# Fitting a minibinder to a DM13 domain

An exposed β-sheet poses a mixed chemical problem: a binder has to cover its greasy side chains without stranding the polar groups among them away from water. The target here, a DM13 domain-containing protein from Bruchini, presented such a surface, with valine, leucine, isoleucine and tyrosine lying beside glutamine, lysine and arginine.

Target sequence: MAVNAGSPKKYTHYYWRDYTGEVPCDAVVGGHDELNRTTYIGQGVALNNDYYSLSPLTIVEGEKVQRAPLWGYGMEVVQTRILCVTSPYPDKWIATNSKKLVADTVDEQLVLGGIEGSKHDNNVRYDLNIGRAKVGDKLITGKIITHDTYNSVLYVVDGWQAQEVQEFEVLVANN

Starting minibinder, 76 residues: MEVEVEPIDDVDVTVDEDKVRVEVPNPKKGDEVFITLEAEDELLAKLFENDGGTKTAEFDVDDGDVTVNVYRVKRR

This is the structural model for those sequences.
């Protein structure tokens, strides 16, 4: 077994690469900004007094600061990574909603986007999936939390605030 | 609140068939230590409030490649 701190080694065709401000050629497209310029899928660490999160987020090339949704806020993250793919096949997004995500993805392999939990209650912990939704003229990537079979929520950051979104697309592995 | 991530060069990682142990020796008091382990089909995490001393995380994983990340998060 090989172990590499901070270096990605993945079994699937998706992997995370340290993001240094330049978008690699194999980066996964996440969406677009209000001027229809391509945006990408990131991951970063956000902590506050009550919660920890390794969260999906949107990368806009040229922006120095990335923000992840954490309890209503767009929290500045540290050590951003960017999602990349080794497969020649296009990414697969499934249109779904808060009530149907689990049913719509029962036969799919969801891309694992992160993990989030309470600092105070070890039983409060969520695996995070990667989702996106149109917000105004943007298509924004963020985190999906599934609370129960009929209650999944996408959170995206637009500016300094996190927005809850009930209708969205979820990223699944295209094997 | 200021948050800083710092790779810890002196992190000890011990691997056997079904366990990965991560030791973060001599962490500074006041920093939080966030450790993630990415395996083939799962992501695991441990967070320690840093009250001084060595922090040890142990993860049960399958016999595959894993990636361990260690974040030191400062509070001011």
């Amino acid at each position: 077994m090989a172990v590499n701190a901070g270096s990605p080694k993945k079994y699937t065709h998706y992997y995370w690469r340290d993001y240094t401000g330049e978008v690699p050629c194999d980066a996964v497209v996440g969406g677009h900004d209000e001027l229809n310029r391509t945006t990408y899928i990131g991951q970063g660490v956000a902590l506050n007094n009550d919660y920890y999160s390794l969260s999906p987020l949107t990368i806009v090339e040229g922006e120095k600061v990335q923000r992840a949704p954490l309890w209503g806020y767009g929290m500045e993250v540290v050590q951003t990574r960017i999602l990349c793919v080794t497969s020649p096949y296009p990414d697969k997004w499934i249109a779904t909603n808060s009530k149907k995500l689990v049913a719509d993805t029962v036969d799919e392999q969801l891309v694992l986007g992160g993990i989030e939990g309470s600092k105070h209650d070890n039983n409060v912990r969520y695996d995070l999936n990667i989702g996106r939704a149109k917000v105004g003229d943007k298509l924004i990537t963020g985190k999906i939390i599934t609370h129960d079979t009929y209650n999944s929520v996408l959170y995206v950051v637009d500016g300094w605030q996190a927005q809850e979104v009930q209708e969205f697309e979820v990223l699944v592995a295209n094997n | 609140m200021e948050v800083e991530v710092e790779p810890i060069d002196d992190v000890d990682v011990t691997v056997d068939e079904d366990k990965v142990r991560v030791e973060v020796p001599n962490p500074k008091k006041g920093d939080e230590v966030f450790i993630t382990l990415e395996a083939e089909d799962e992501l695991l995490a441990k967070l320690f409030e840093n009250d001084g001393g060595t922090k040890t995380a142990e993860f049960d994983v399958d016999d595959g490649d894993v990636t361990v990340n260690v974040y030191r998060v400062k509070r001011r």

Every structure and outcome below reflects how a prediction model saw the interface, and none was measured in a laboratory.

In the starting design, binder F34 and T36 on strand 4 lay against target L54, while binder L43 and A45 on strand 5 met target I115. On strand 7, binder N69 and Y71 hydrogen-bonded to target R81. Both chains had a leucine numbered 47. Each mutant was made from the best design so far and compared with it.

## 1. Y71F and V73R

With Y71F and V73R, both on strand 7, the modelled interface deteriorated. Binder Y71 had rested on target V45 and Q79 and hydrogen-bonded to R81, while binder V73 had touched target L47. The mutant could not be placed reliably, so any explanation is an inference. Phenylalanine lacks the tyrosine hydroxyl, and arginine brings charge to a greasy contact; either could have been responsible. Neither swap was kept.

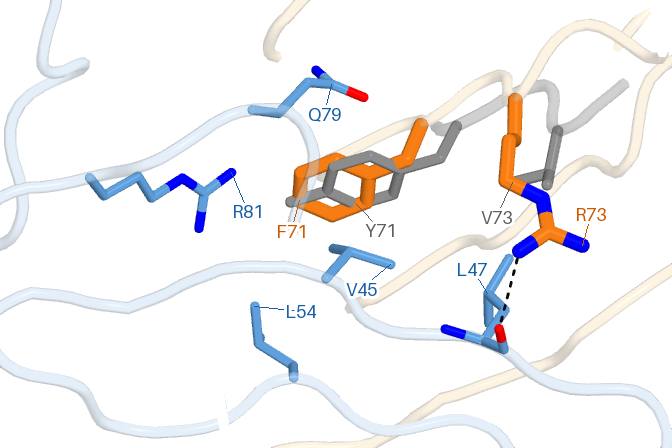
Y71F and V73R near target V45, L47, Q79 and R81, with old side chains in gray, new ones in orange and target residues in blue. In every panel, a dashed line is a polar contact in that particular model; the text counts only contacts that most of the models share.

## 2. L47Q and D63L

Swapping in L47Q and D63L left predicted binding about the same. On strand 5, glutamine met target Y52 and K119 just as leucine had, suggesting that this position could accept a polar side chain of sufficient reach. Loop position 63 made no lasting contact in either form. The binder shifted, bringing its E40 against target K10, but the starting design remained the best design so far.

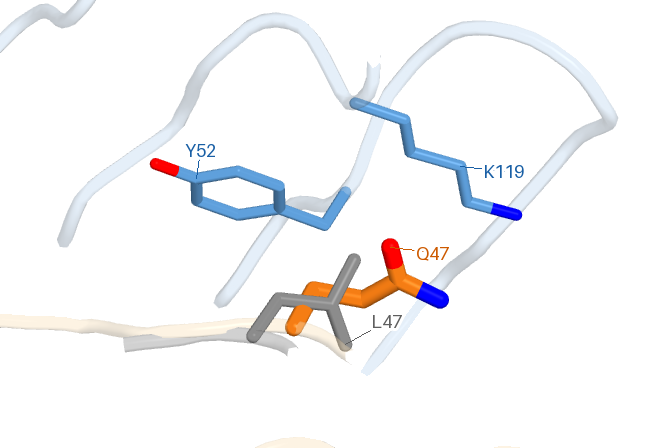
L47Q on the binder, beside target Y52 and K119.

## 3. F34W and E40D

The mutant carrying F34W and E40D was expected to be a far weaker binder. Binder F34 had sat among target V45, Y52 and L54, whereas loop residue E40 had no steady partner. No dependable arrangement emerged afterward. The larger indole may have crowded the space between the chains, although its effect was not separated from that of E40D. Both swaps were dropped.

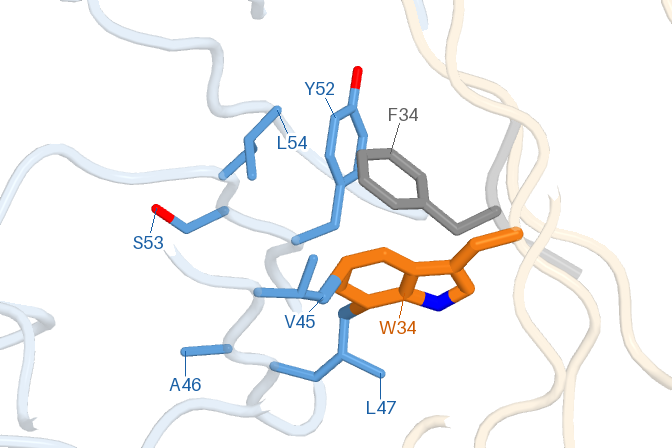
F34W with target V45, L47, Y52 and L54.

## 4. V61W and T67M

Together, V61W and T67M were predicted to impair binding. Binder position 61, in a loop, had no consistent contact before or after. On strand 7, the longer methionine at 67 just grazed target R81, which threonine had not steadily reached. These contacts did not explain the loss, and the starting design stayed.

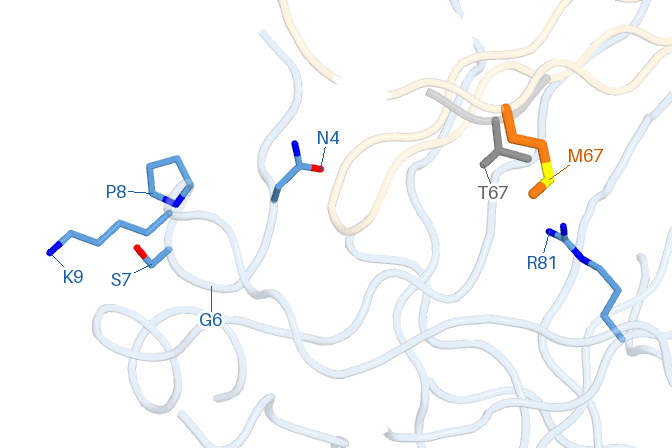
T67M near target R81 and the N-terminal residues N4, S7, P8 and K9.

## 5. V13Y, D65N and V66F

The combination of V13Y, D65N and V66F was predicted to destabilize the complex. Binder V13 on strand 2 and V66 in a loop had both leaned on target V3, while binder D65 had no regular partner. The mutant's placement was uncertain. Aromatic rings need much more room than valines and might have disturbed either that contact or the binder's own packing. None of these swaps went forward.

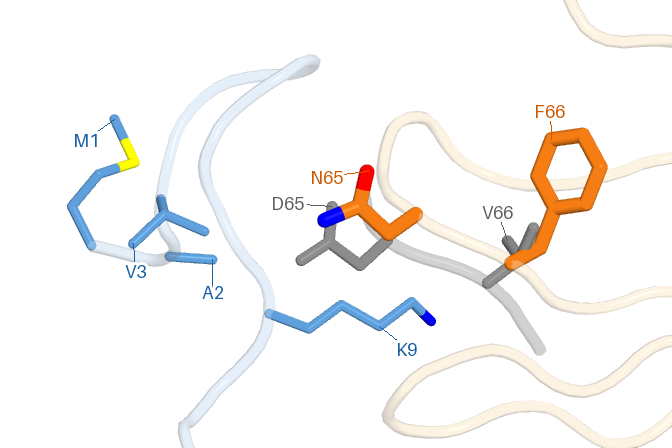
D65N and V66F with target M1, A2, V3 and K9.

## 6. A45Q and D65L

After A45Q and D65L, the modelled interface deteriorated sharply. The methyl group of binder A45, on strand 5, had fitted against target I115, and loop residue D65 had made no steady contact. The model found no convincing way to seat the mutant. Glutamine was plausibly too long and polar for the alanine's niche, though the loop swap could have contributed. The pair was discarded.

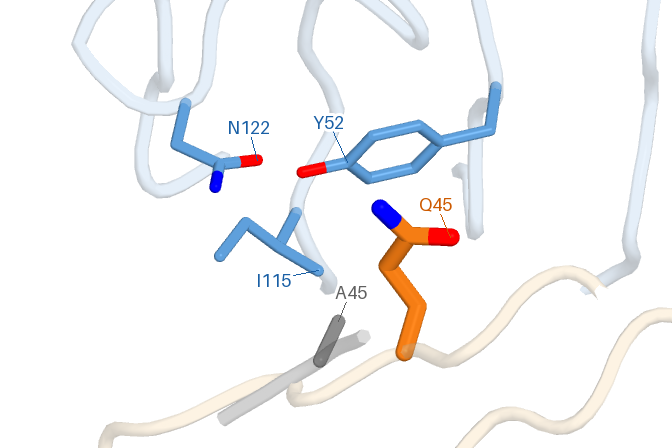
A45Q beside target Y52, I115 and N122.

## 7. E17P, L43N and R75E

A weaker binder was expected from E17P, L43N and R75E. Binder L43 had covered a largely nonpolar patch formed by target L54, L112, G114 and I115. Binder R75 had stood near the like charge of target K119, and loop residue E17 had no stable contact. Reversing the charge at 75 might have eased repulsion, but asparagine is a poor cover for hydrocarbon, and proline restricts the backbone. The mutant had no trustworthy pose to help distinguish these effects, and it was set aside.

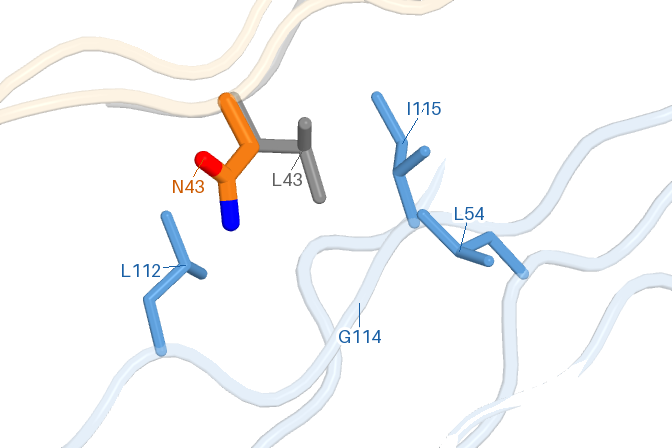
L43N, laid onto the earlier design's pose, with target L54, L112, G114 and I115.

## 8. L43I and L47F

The strand 5 swaps L43I and L47F were predicted to improve binding. Isoleucine at 43 stayed against target L112, G114 and I115 but no longer reached L54. Phenylalanine at 47 retained target Y52 and K119 and extended to target L47, while binder P7 came to rest on target Q79. The ring's broader surface offered a plausible explanation, although neither swap was tested alone. This mutant became the best design so far.

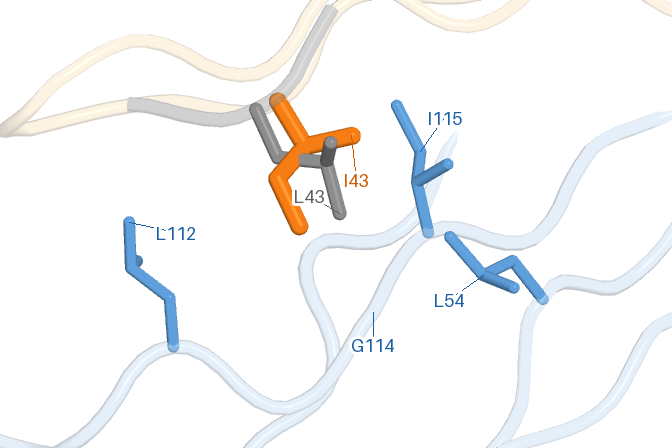
L43I with target L54, L112, G114 and I115.

## 9. F34L and D62T

With F34L and D62T, the modelled interface improved. Leucine at 34 kept target V45 and Y52 and gave up L54, while loop position 62 had no steady contact either way. The binder shifted, so that its E32 met target L47 and its P7 left target Q79. Taken with the tryptophan mutant, this suggested that less bulk at 34 let the chains settle together more comfortably, though both comparisons included another swap. F34L and D62T were carried forward.

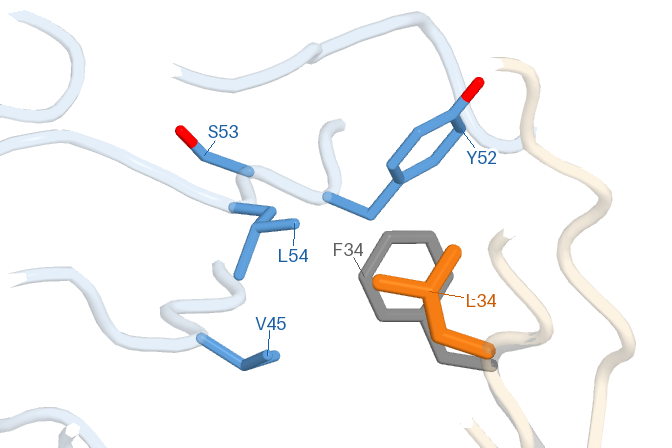
F34L near target V45, Y52, S53 and L54.

## 10. V3Y, E32M and I43Y

Introducing V3Y, E32M and I43Y was predicted to stabilize the complex. On strand 1, binder V3 had lacked a steady partner. Tyrosine there reached target L47 and N48 and hydrogen-bonded to the N48 backbone, N49 and K119. Binder Y43 covered target L54, L112, G114 and I115 while hydrogen-bonding to W16, Q43 and R81. A ring tipped with a hydroxyl seemed well suited to these greasy patches with polar borders.

Methionine at 32, on strand 4, gave up glutamate's salt bridge to target K119 and its contact with target L47, and only brushed the lysine. As the pose moved, binder V5, P7 and T36 gained contacts with target V78, Q79 and L54, respectively, and binder L34 lost target V45. The credit belonged to the swaps as a group, and all entered the best design so far.

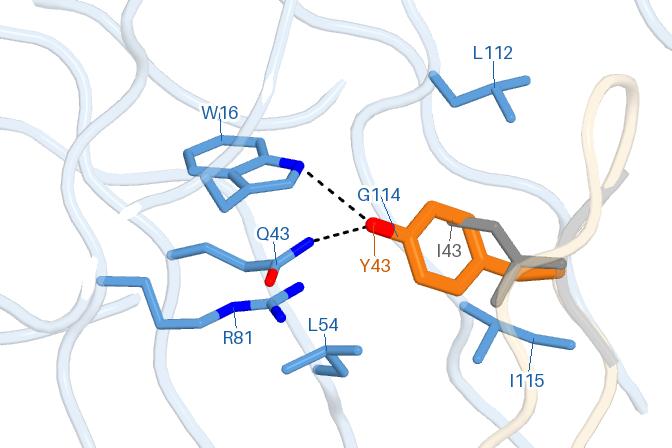
I43Y among target W16, Q43, L54, R81, L112, G114 and I115.

## 11. Y3S, E42V and Y43F

Y3S, E42V and Y43F were predicted to impair binding severely. Serine at 3 kept none of the tyrosine's contacts. Phenylalanine at 43 still covered the nonpolar patch and added target G113, but the hydrogen bonds to W16, Q43 and R81 disappeared. Loop position 42 only skimmed target L112 in either form. The result pointed to the value of the tyrosines without showing which mattered more, and the mutant was not kept.

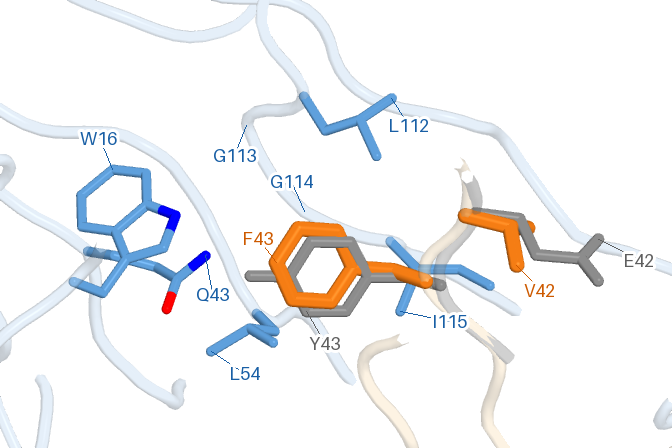
Y43F and E42V with target W16, Q43, L54, L112, G113 and I115.

## 12. P7K and L44Q

The modelled interface was essentially unchanged by P7K and L44Q. Lysine at 7, on strand 1, lay against target Q79 as proline had, perhaps through its hydrocarbon stem. On strand 5, position 44 made only glancing contact with target I115 as either leucine or glutamine. Both positions appeared to tolerate these polar replacements, but neither swap was adopted.

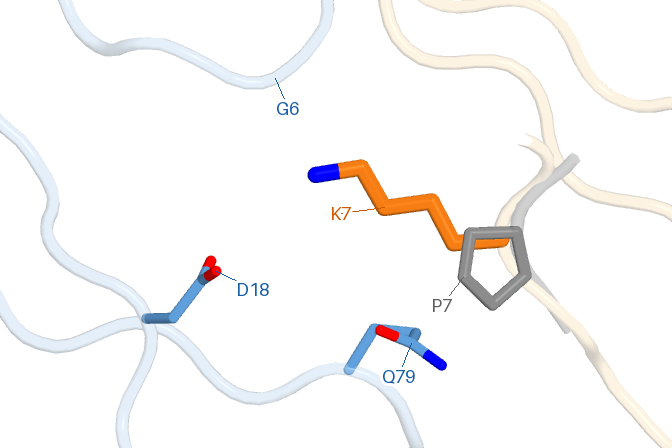
P7K near target G6, D18 and Q79.

## 13. E42I, N69Y and Y71E

A large destabilization of the complex was predicted for E42I, N69Y and Y71E. Binder E42 and N69 had been in only marginal contact with target L112 and R81, respectively, whereas binder Y71 had lain on target V45 and Q79. The mutant could not be positioned with confidence. Replacing that ring with a carboxylate probably removed useful packing, and added bulk at nearby 69 may have compounded the problem. The swaps were dropped.

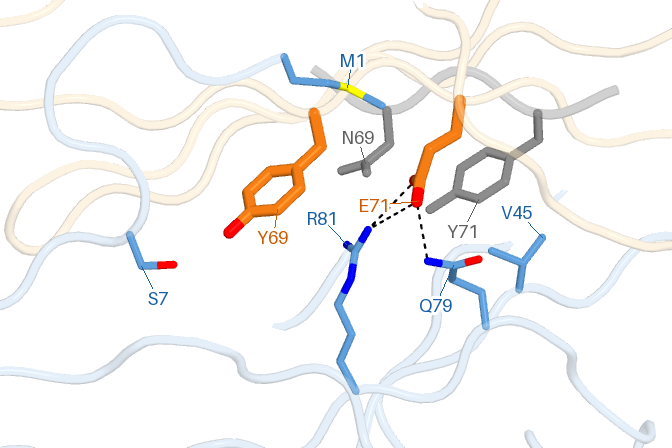
Y71E and N69Y with target V45, Q79 and R81.

## 14. Y3L, L44W and F47N

The mutant with Y3L, L44W and F47N was expected to bind much more weakly. Binder F47 had contacted target L47, Y52 and K119, with a backbone hydrogen bond to N122, while binder L44 had scarcely met target I115. No reliable pose remained. Leucine at 3 could not supply tyrosine's side-chain hydrogen bonds, asparagine offered little nonpolar surface, and tryptophan added bulk. Any of these could have mattered, and none was retained.

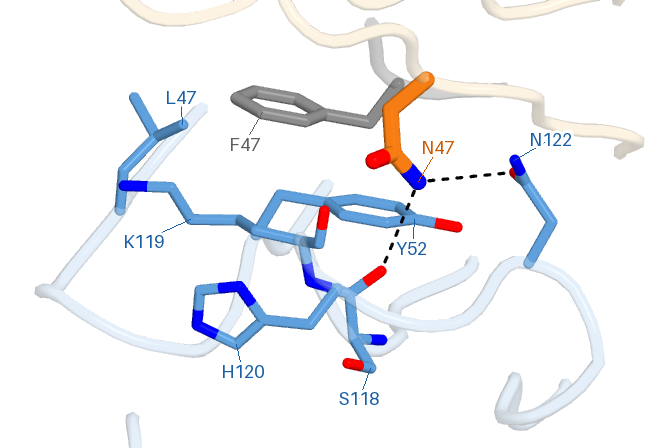
F47N on the binder, near target L47, Y52, K119 and N122.

## 15. A45D and K46S

The modelled interface deteriorated greatly with A45D and K46S, neighbors on strand 5. Aspartate kept alanine's contacts with target Y52 and I115, and added a hydrogen bond to Y52 as well as a salt bridge and a backbone hydrogen bond to R125. Serine lost lysine's contact with target N122. New polar contacts need not repay the cost of stripping water from a carboxylate, which may have been the difficulty here, although losing the lysine could also have counted. Neither swap went forward.

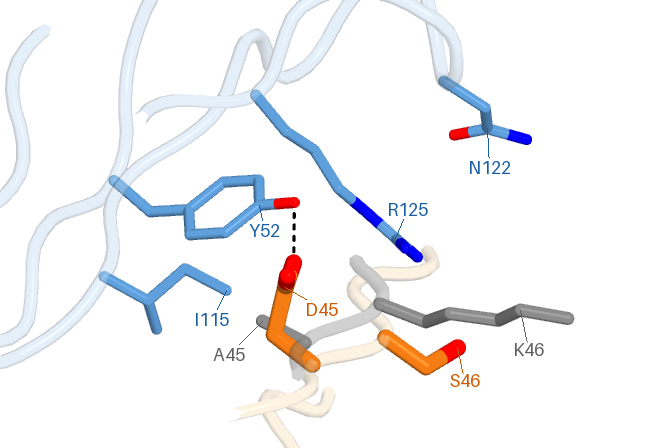
A45D and K46S with target Y52, I115, N122 and R125.

## 16. V11I, F47Y and V73L

Predicted binding held about level with V11I, F47Y and V73L. Loop position 11 still had no steady partner. Tyrosine at 47 preserved the packing against target L47, Y52 and K119 but lost the backbone hydrogen bond to N122, and leucine at 73 met target V78 instead of L47.

Elsewhere, binder Y3 lost its packing on target N48 and its hydrogen bonds to N49 and K119, gaining one to the backbone of target L47. Binder L34 regained target V45, and binder N69 hydrogen-bonded to target R81. Gains and losses apparently balanced, and the best design so far stayed in place.

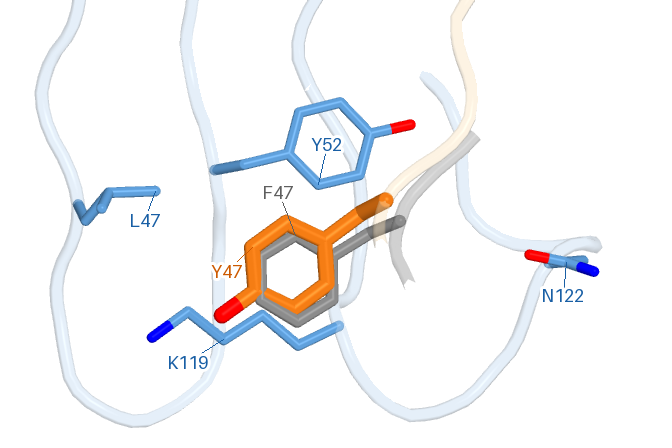
F47Y on the binder, beside target L47, Y52, K119 and N122.

## The final design and what the predictions favored

The overall best was mutant 10, which carried V3Y, E32M, F34L, L43Y, L47F and D62T relative to the start. It was expected to be a far stronger binder than the starting design, and its interface was modelled with confidence.

Final sequence: MEYEVEPIDDVDVTVDEDKVRVEVPNPKKGDMVLITLEAEDEYLAKFFENDGGTKTAEFDVTDGDVTVNVYRVKRR

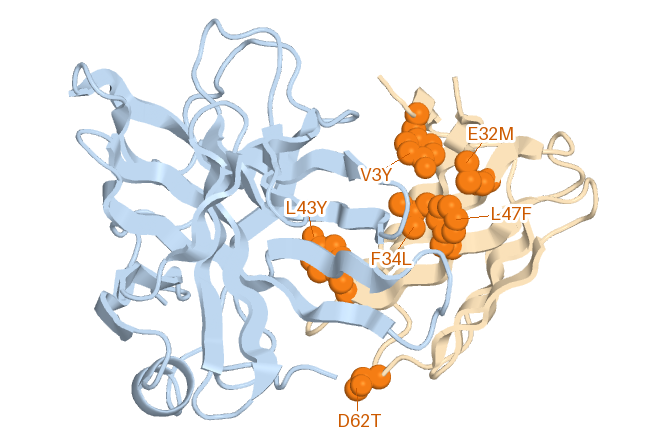
The whole final complex, with the target in pale blue, the binder in pale orange and side chains that differ from the start as orange spheres.

The predictions favored tyrosine at binder positions 3 and 43, where it combined packing with hydrogen bonding. Binder Y3 engaged the target loop around N48 and N49, and binder Y43 linked the target's L54, L112 and I115 patch to W16, Q43 and R81. At binder position 47, either phenylalanine or tyrosine spanned target L47, Y52 and K119, while binder Y71 covered target V45 and Q79. Between these rings, the favored side chains were modest and nonpolar: leucine at 34 and alanine at 45, both facing target Y52.

Because the swaps came in groups, each preference remained an inference. The predictions disfavored mutants that put tryptophan at 34, glutamine or aspartate at 45, or asparagine at 43 or 47, as well as those that placed charge at 71 or 73 or removed the interface tyrosines. Overall, they favored close nonpolar cover over the target's sheet, with hydroxyl groups reaching its polar borders.